# An antibody Fv against a P2X purinoceptor 7-like protein

The starting design sits across a surface of helices and loops on a P2X purinoceptor 7-like protein from Aplocheiloidei. Its heavy chain faces the acidic residues, while its light chain meets a neighbouring helix and loop. Nothing here is measured: all structures and outcomes are computed.

Target: MPEAAAAETMEDRMAPVSEWCTCGHCSSLSPVENVCCRETPKVMNRCEQVGVYTCITDHPGFQLVALNPYVLQAVYGTYVQLFGEMPETMLNSRYRHLAYRNVVRWCWGYLGQHIRVVIPSCIVTRIRQEFPEDGLYRGFLPPLHF

Starting design: VH: QVQLQESGPGLVAPSQSLSITCTVSGFSLRSYIMNWVRQPPGKGLEWLGMINRFGLKSYNSALKSRLSISKDNSKSQVFLKMNSLHTDDTARYYCARNRGTSLKYWGQGTTLTVSS VL: DIVLTQSPASLSASVGETVTITCRASGNIINTLAWYQQKQGKSPQLLVYSASNLADGVPSRFSGSGSGTQYSLKINSLQPEDFGSYYCQHLRSNYITFGGGTKLEIK

Predicted complex (target, then binder):
Amino acid sequence: MPEAAAAETMEDRMAPVSEWCTCGHCSSLSPVENVCCRETPKVMNRCEQVGVYTCITDHPGFQLVALNPYVLQAVYGTYVQLFGEMPETMLNSRYRHLAYRNVVRWCWGYLGQHIRVVIPSCIVTRIRQEFPEDGLYRGFLPPLHF
Amino acid sequence: QVQLQESGPGLVAPSQSLSITCTVSGFSLRSYIMNWVRQPPGKGLEWLGMINRFGLKSYNSALKSRLSISKDNSKSQVFLKMNSLHTDDTARYYCARNRGTSLKYWGQGTTLTVSS
Amino acid sequence: DIVLTQSPASLSASVGETVTITCRASGNIINTLAWYQQKQGKSPQLLVYSASNLADGVPSRFSGSGSGTQYSLKINSLQPEDFGSYYCQHLRSNYITFGGGTKLEIK
């Protein structure tokens, strides 16, 4: 996406989420991220393959692709093989990064280096919900999920 | 203030093409989803299609081969084209803007008569 | 595609009566149903969104309800301005469907 087009698009995305969200799960994040999965053809295609007509986050595959820590651990191994270890020291930050990469690969395929897509806000919101930032309570590790 | 106004040819012969324009004010087409809906005389509402904030289009499946929706964000205009007109395409044509999954703002509509 | 079936197609009632119009979906919809009023010669006007939320300026004598495949619009104490046509609507997969309409006439 050209930088000038991206900047223009970001400003035009300032309408309240209630006006543009049709999937029911979007949040107002940033102008770049204020996009609904129902506005993203590659994401919609995944939903329609299994008859999910609301939000990609209701797709049974989404739980595995984006939210399963064992899948993300396995994906991290491949990431390290290709790119080396992440400098990130916090587990949830690593999981969120890997989840975003997995969703992009799942919906768009391999895009090559330096090509970025806009990840819909419903996806970002759900991934942040699963792997939250723990900035307020950093005295001990949280319990394992599940 | 949100306003939508349709304009079209009024009368068109069968087999020709329709071009209707919806001119909007009070909001940016870059920020909202726009729809076309028609209503034949004495009949119900029939959705024709939509164009979203980024230009993605969706059409009524029964009419898809004959429809084209586009927009010009800088002119605040949405366009409906329909080819191969039949007399049963006679209807009032509306543009409407989404609020989420509903259509909150409607134009007054413009009447199209398809007749020899 | 979801098919919306409205009933009744036509209804006669007197001012002051309470009426109920129904909309049945061919598959489960997630309360994304809207109701519109259309007076003769005018554009449709949104009455209810998300099954039960009144649009701004809509009198409280209107109410929407339902879940799953069955939805209703109830009009308490009909007023002269309430006569006209009513449509239900659903949006799914960027595809909008309208019900066939219900014409509400004065008795």

Binder residues carry H: or L: and are numbered sequentially along each chain; target residues have no prefix.

## CDR-H1 and CDR-L3

The first variant combines H:Ser31Thr, H:Tyr32Val and L:Ser93Tyr. H:Ser31 hydrogen-bonds to the Asp12 backbone, H:Tyr32 lies against Ala15 and Glu19, and L:Ser93 hydrogen-bonds to Arg38. Predicted binding is better, and this becomes the working design. H:Thr31 meets Asp12 and Ala15 and hydrogen-bonds to Glu19, which H:Val32 still touches. L:Tyr93 settles against Glu48, Val52 and Tyr53, bonding backbone to backbone with Tyr53. These additions plausibly outweigh losses such as the H:Arg99 salt bridge to Glu19.

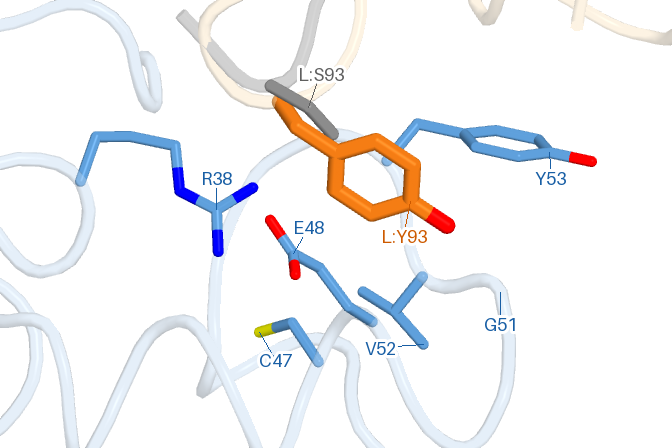
L:Ser93Tyr near Arg38, Glu48, Val52 and Tyr53, with the old side chain gray, the new one orange and target residues blue. Dashes in these pictures mark polar contacts in a single prediction; the text follows the consensus of the predictions, so the two can differ.

## Around Glu39 and Glu19

H:Leu56Gln and L:Arg92Gly replace side chains resting on Glu39 and Pro41, and on Tyr53, respectively. This variant is predicted to bind worse and is set aside. H:Gln56 hydrogen-bonds to the Glu39 backbone and the L:Gly92 backbone to Arg38, but L:Asn94 loses its bond to the Arg38 backbone. The new bonds may not repay what is given up.

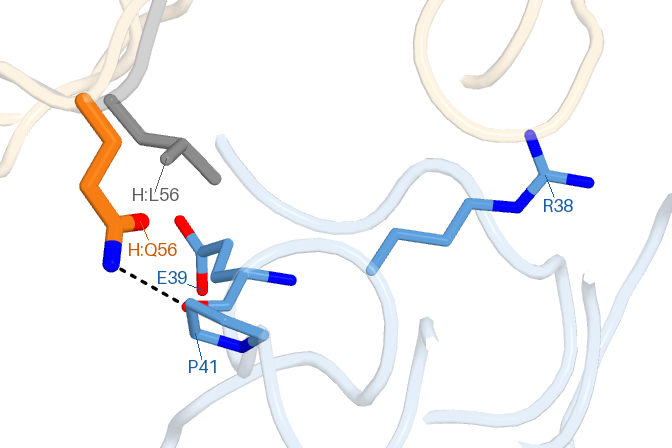
H:Leu56Gln beside Arg38, Glu39 and Pro41.

Next come H:Arg53Ile, H:Leu56Asp and H:Thr101Asn. H:Arg53 lies against Trp20, hydrogen-bonds to the Asn34 backbone and forms a salt bridge with Glu39; H:Leu56 covers Glu39 and Pro41, and H:Thr101 touches Thr22. The change seems to hurt predicted binding badly, leaving no reliable placement. Removing a positive charge and adding a negative one beside Glu39 is a likely cause.

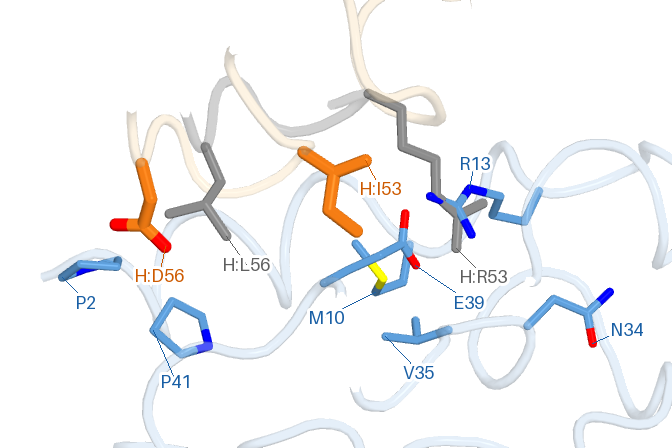
H:Arg53Ile and H:Leu56Asp near Arg13, Asn34, Glu39 and Pro41.

H:Ile33His, H:Asn52Ala, H:Arg53Tyr and L:Tyr93Met go in together. H:Ile33 grazes Glu19, Trp20 and Thr22, H:Asn52 grazes Glu39, H:Arg53 bridges to Glu39, and L:Tyr93 contacts Glu48, Val52 and Tyr53. Predicted binding is far down, and the docking is uncertain. Both chains lose well-connected side chains, so the blame cannot be divided.

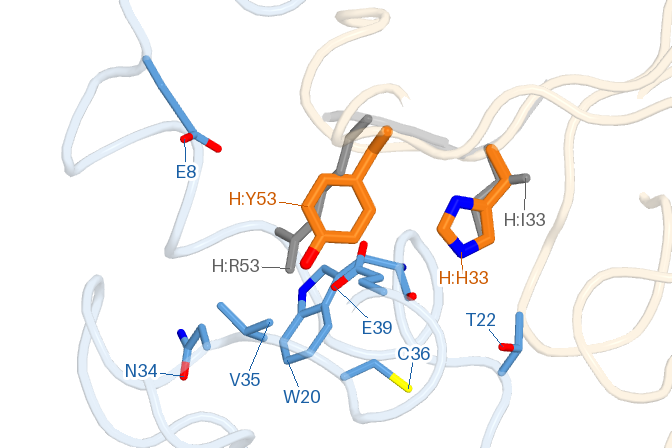
H:Arg53Tyr and H:Ile33His near Trp20, Thr22, Asn34 and Glu39, overlaid on the earlier design's pose.

H:Val32Ala and H:Arg97Gln both concern Glu19, which the valine touches and the arginine pairs with. Expected affinity is severely compromised, with no dependable arrangement. Glutamine cannot offset the carboxylate's charge and alanine covers less of it, either of which could matter.

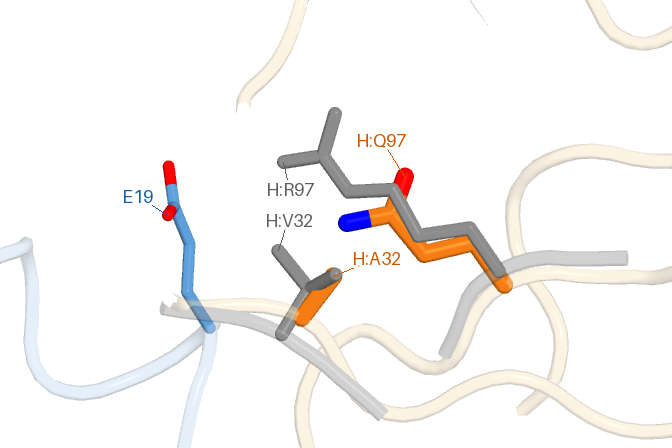
H:Val32Ala and H:Arg97Gln beside Glu19.

H:Arg53His and H:Phe54His replace the arginine paired with Glu39 and the ring lying against Arg13, Val35 and Glu39. Predicted binding is judged far worse, and the complex is poorly defined. Histidine is shorter than arginine, mostly uncharged and more polar than phenylalanine, so it probably imitates neither well.

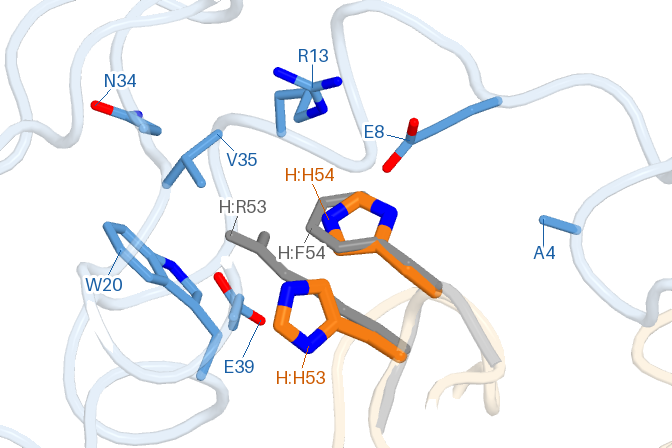
H:Arg53His and H:Phe54His near Arg13, Trp20, Val35 and Glu39, overlaid on the earlier design's pose.

## The heavy-chain loops and CDR-L3

H:Arg30Trp and H:Gly100Tyr alter a residue touching Asp12 and a glycine whose backbone bonds to that of Ser18. The variant is expected to bind far worse, and finds no convincing placement. So close a backbone approach may leave no room for tyrosine, though losing the charge near Asp12 could also count.

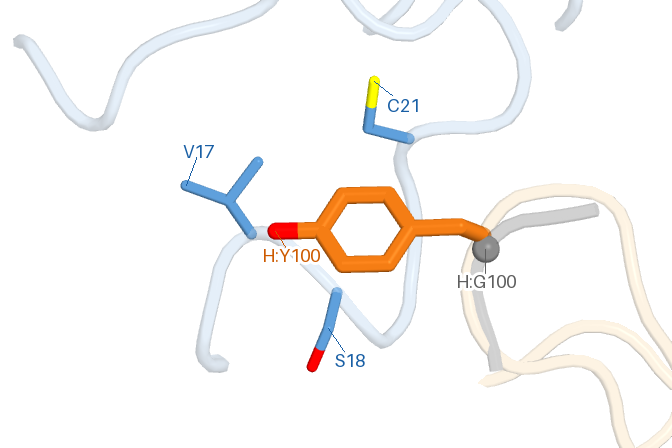
H:Gly100Tyr beside Val17, Ser18 and Cys21.

H:Val32Phe and L:Arg92Gln change the contacts with Glu19 and Tyr53, respectively. The pair seems to hurt predicted binding greatly, leaving the docking unresolved. Bulk alone is an incomplete explanation, since the starting design accommodates H:Tyr32.

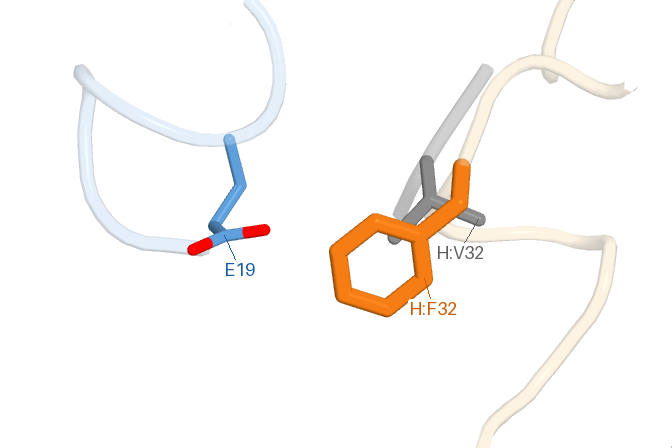
H:Val32Phe next to Glu19.

H:Leu56Glu replaces the leucine over Glu39 and Pro41, and L:Asn94Trp the asparagine bonded to the Arg38 backbone. Modelled binding falls sharply, with no trustworthy geometry. Repulsion from Glu39 and a large ring displacing a polar contact are both plausible causes.

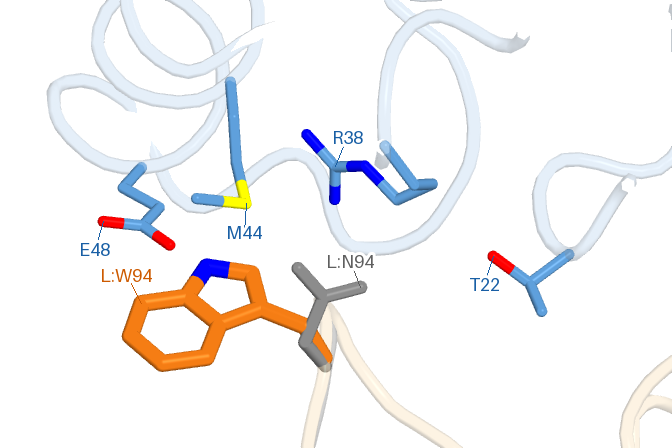
L:Asn94Trp near Thr22, Arg38, Met44 and Glu48, overlaid on the earlier design's pose.

H:Val32His and L:Arg92Trp again replace the residues against Glu19 and Tyr53. Predicted affinity is much reduced. The histidine only brushes Glu19, the tryptophan finds no lasting partner, and H:Thr31 loses its Glu19 hydrogen bond. A loosened hold on that glutamate probably contributes.

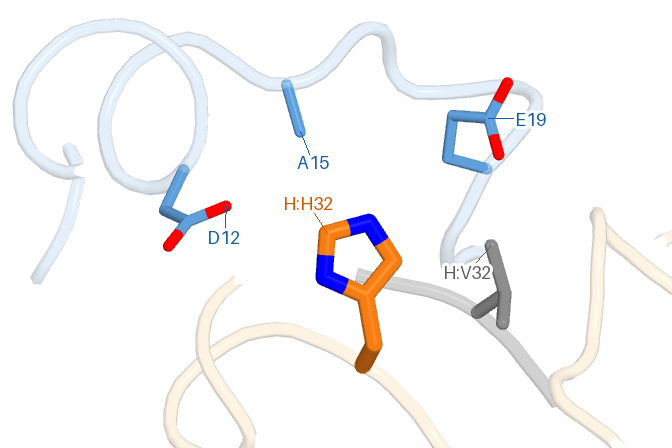
H:Val32His near Asp12, Ala15 and Glu19.

H:Leu56Gln and L:Arg92Gly return, joined by H:Thr101Ser and L:Tyr95Leu. H:Leu56 touches Glu39 and Pro41, L:Arg92 touches Tyr53 and H:Thr101 touches Thr22, while L:Tyr95 has no persistent contact. Binding is predicted to be better, and all four swaps enter the working design. H:Gln56 and L:Gly92 bond as they did earlier, L:Asn94 keeps its bond, and L:Tyr93 gains contact with Cys47 and a hydrogen bond to the Val52 backbone. Since the original pair alone ranks worse, one or both added swaps seem to make the difference. The effect may be indirect, because H:Ser101 only skims Thr22 and L:Leu95 holds nothing steadily.

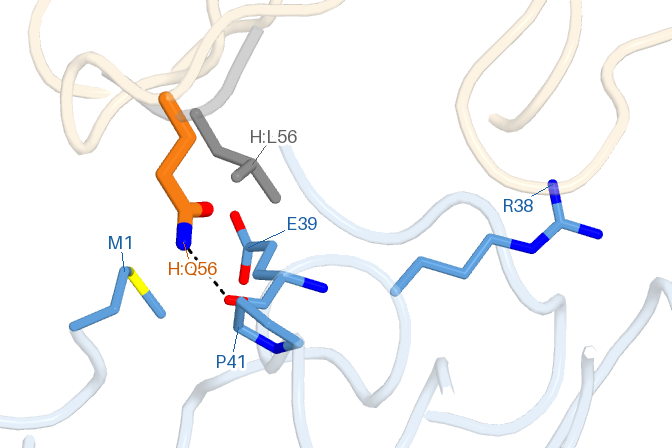
H:Leu56Gln with Arg38, Glu39 and Pro41.

## CDR-H2 and the light-chain edge

H:Phe54Met and L:Gly92Asn replace the ring against Glu8, Arg13, Val35 and Glu39 and the glycine bonded to Arg38. This variant is predicted to bind the target less well. Methionine keeps those contacts except Arg13; asparagine touches Tyr53, while L:Tyr93 trades its Val52 bond for one to Arg38. A flat ring may suit Arg13 better than a flexible chain, though the CDR-L3 rearrangement could be responsible too.

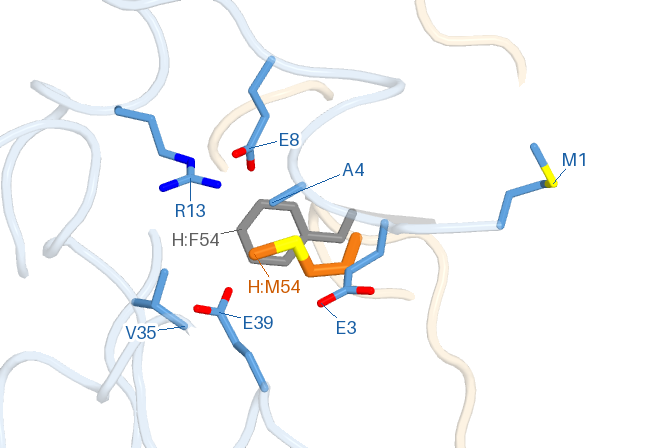
H:Phe54Met among Glu8, Arg13, Val35 and Glu39.

H:Ile33Glu, L:Asn28Asp and L:Leu91Tyr follow. H:Ile33 grazes Glu19, Trp20 and Thr22, L:Asn28 grazes Tyr53, and L:Leu91 touches Thr22 while its backbone bonds to Arg38. The change seems to hurt predicted binding. L:Tyr91 lies against Thr22 and Arg38 without that bond, and both new acids make only faint contact. The H:Arg97 salt bridge and H:Gly100 backbone bond disappear, perhaps because H:Glu33 brings negative charge beside Glu19.

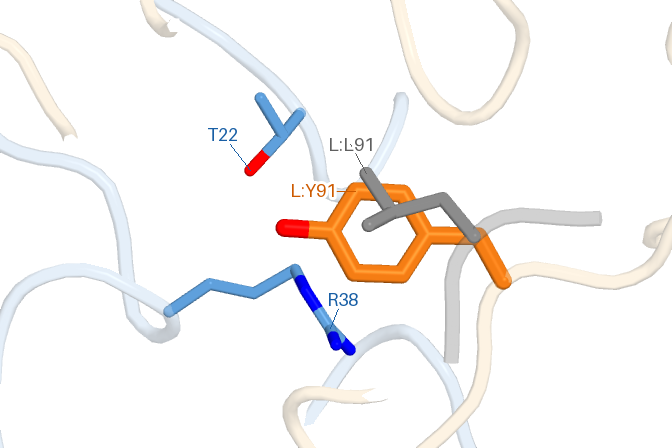
L:Leu91Tyr beside Thr22 and Arg38.

H:Gly55Asp changes a residue with no regular target contact, and L:Ile30Gly removes a side chain resting on Thr54. Predicted binding is up, and both swaps are carried forward. The aspartate has no steady partner and the glycine hardly reaches Thr54, so the contacts do not explain the gain.

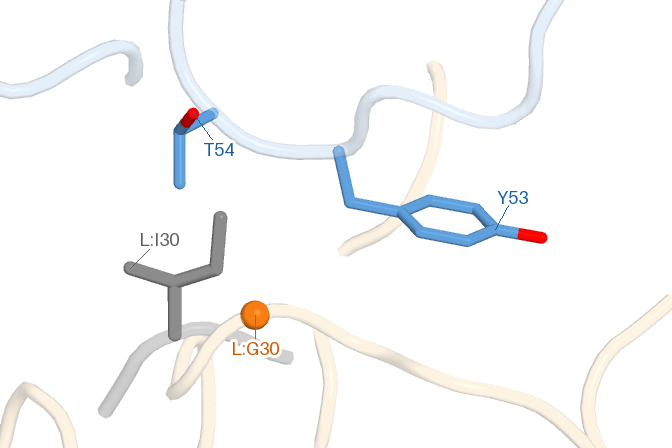
L:Ile30Gly near Tyr53 and Thr54.

H:Val32Arg, H:Arg53Leu and H:Asp55Tyr replace the valine on Glu19, the arginine engaging Trp20, Asn34 and Glu39, and the unpartnered aspartate. Expected affinity is heavily compromised, with no credible docking. Leucine would remove a like-charge approach to Arg13, but it also forfeits the salt bridge and hydrogen bond, which probably matter more.

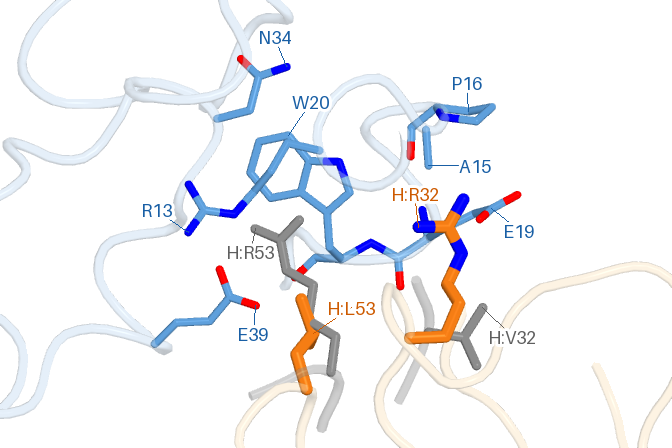
H:Arg53Leu and H:Val32Arg near Arg13, Glu19, Trp20 and Glu39, overlaid on the earlier design's pose.

## The assembled interface

The best design is the one completed by H:Gly55Asp and L:Ile30Gly. It is predicted to bind far better than the start, with a confidently modelled interface.

Final design: VH: QVQLQESGPGLVAPSQSLSITCTVSGFSLRTVIMNWVRQPPGKGLEWLGMINRFDQKSYNSALKSRLSISKDNSKSQVFLKMNSLHTDDTARYYCARNRGSSLKYWGQGTTLTVSS VL: DIVLTQSPASLSASVGETVTITCRASGNIGNTLAWYQQKQGKSPQLLVYSASNLADGVPSRFSGSGSGTQYSLKINSLQPEDFGSYYCQHLGYNLITFGGGTKLEIK

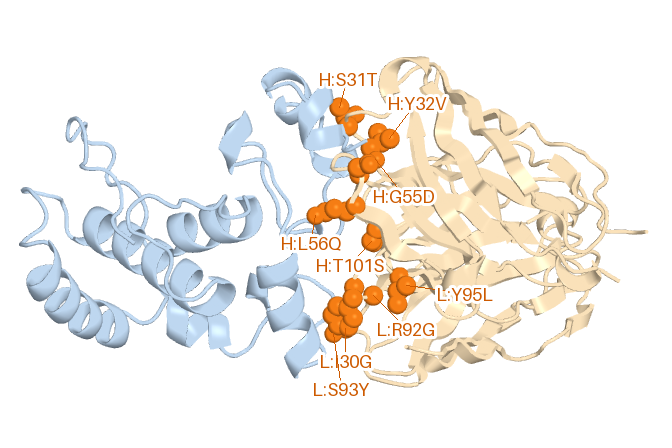
The final complex, with the target pale blue, the binder pale orange and side chains that differ from the start as orange spheres.

## What this target wants

The predictions favor arginines facing the glutamates: H:Arg53 at Glu39 and H:Arg97 at Glu19, the latter supported by compact H:Thr31 and H:Val32. They favor aromatic rings at H:Phe54, against Arg13 and Val35, and at L:Tyr93, spanning residues from Met44 to Tyr53. Glycine at H:100 allows a close approach to Ser18, while neutral amides at H:Gln56 and L:Asn94 bond to target backbone.

They disfavor replacing H:Arg53, putting acids at H:33 or H:56, and adding large rings at H:100, L:92 or L:94. Every swap comes with others, so these preferences are inferred from combinations.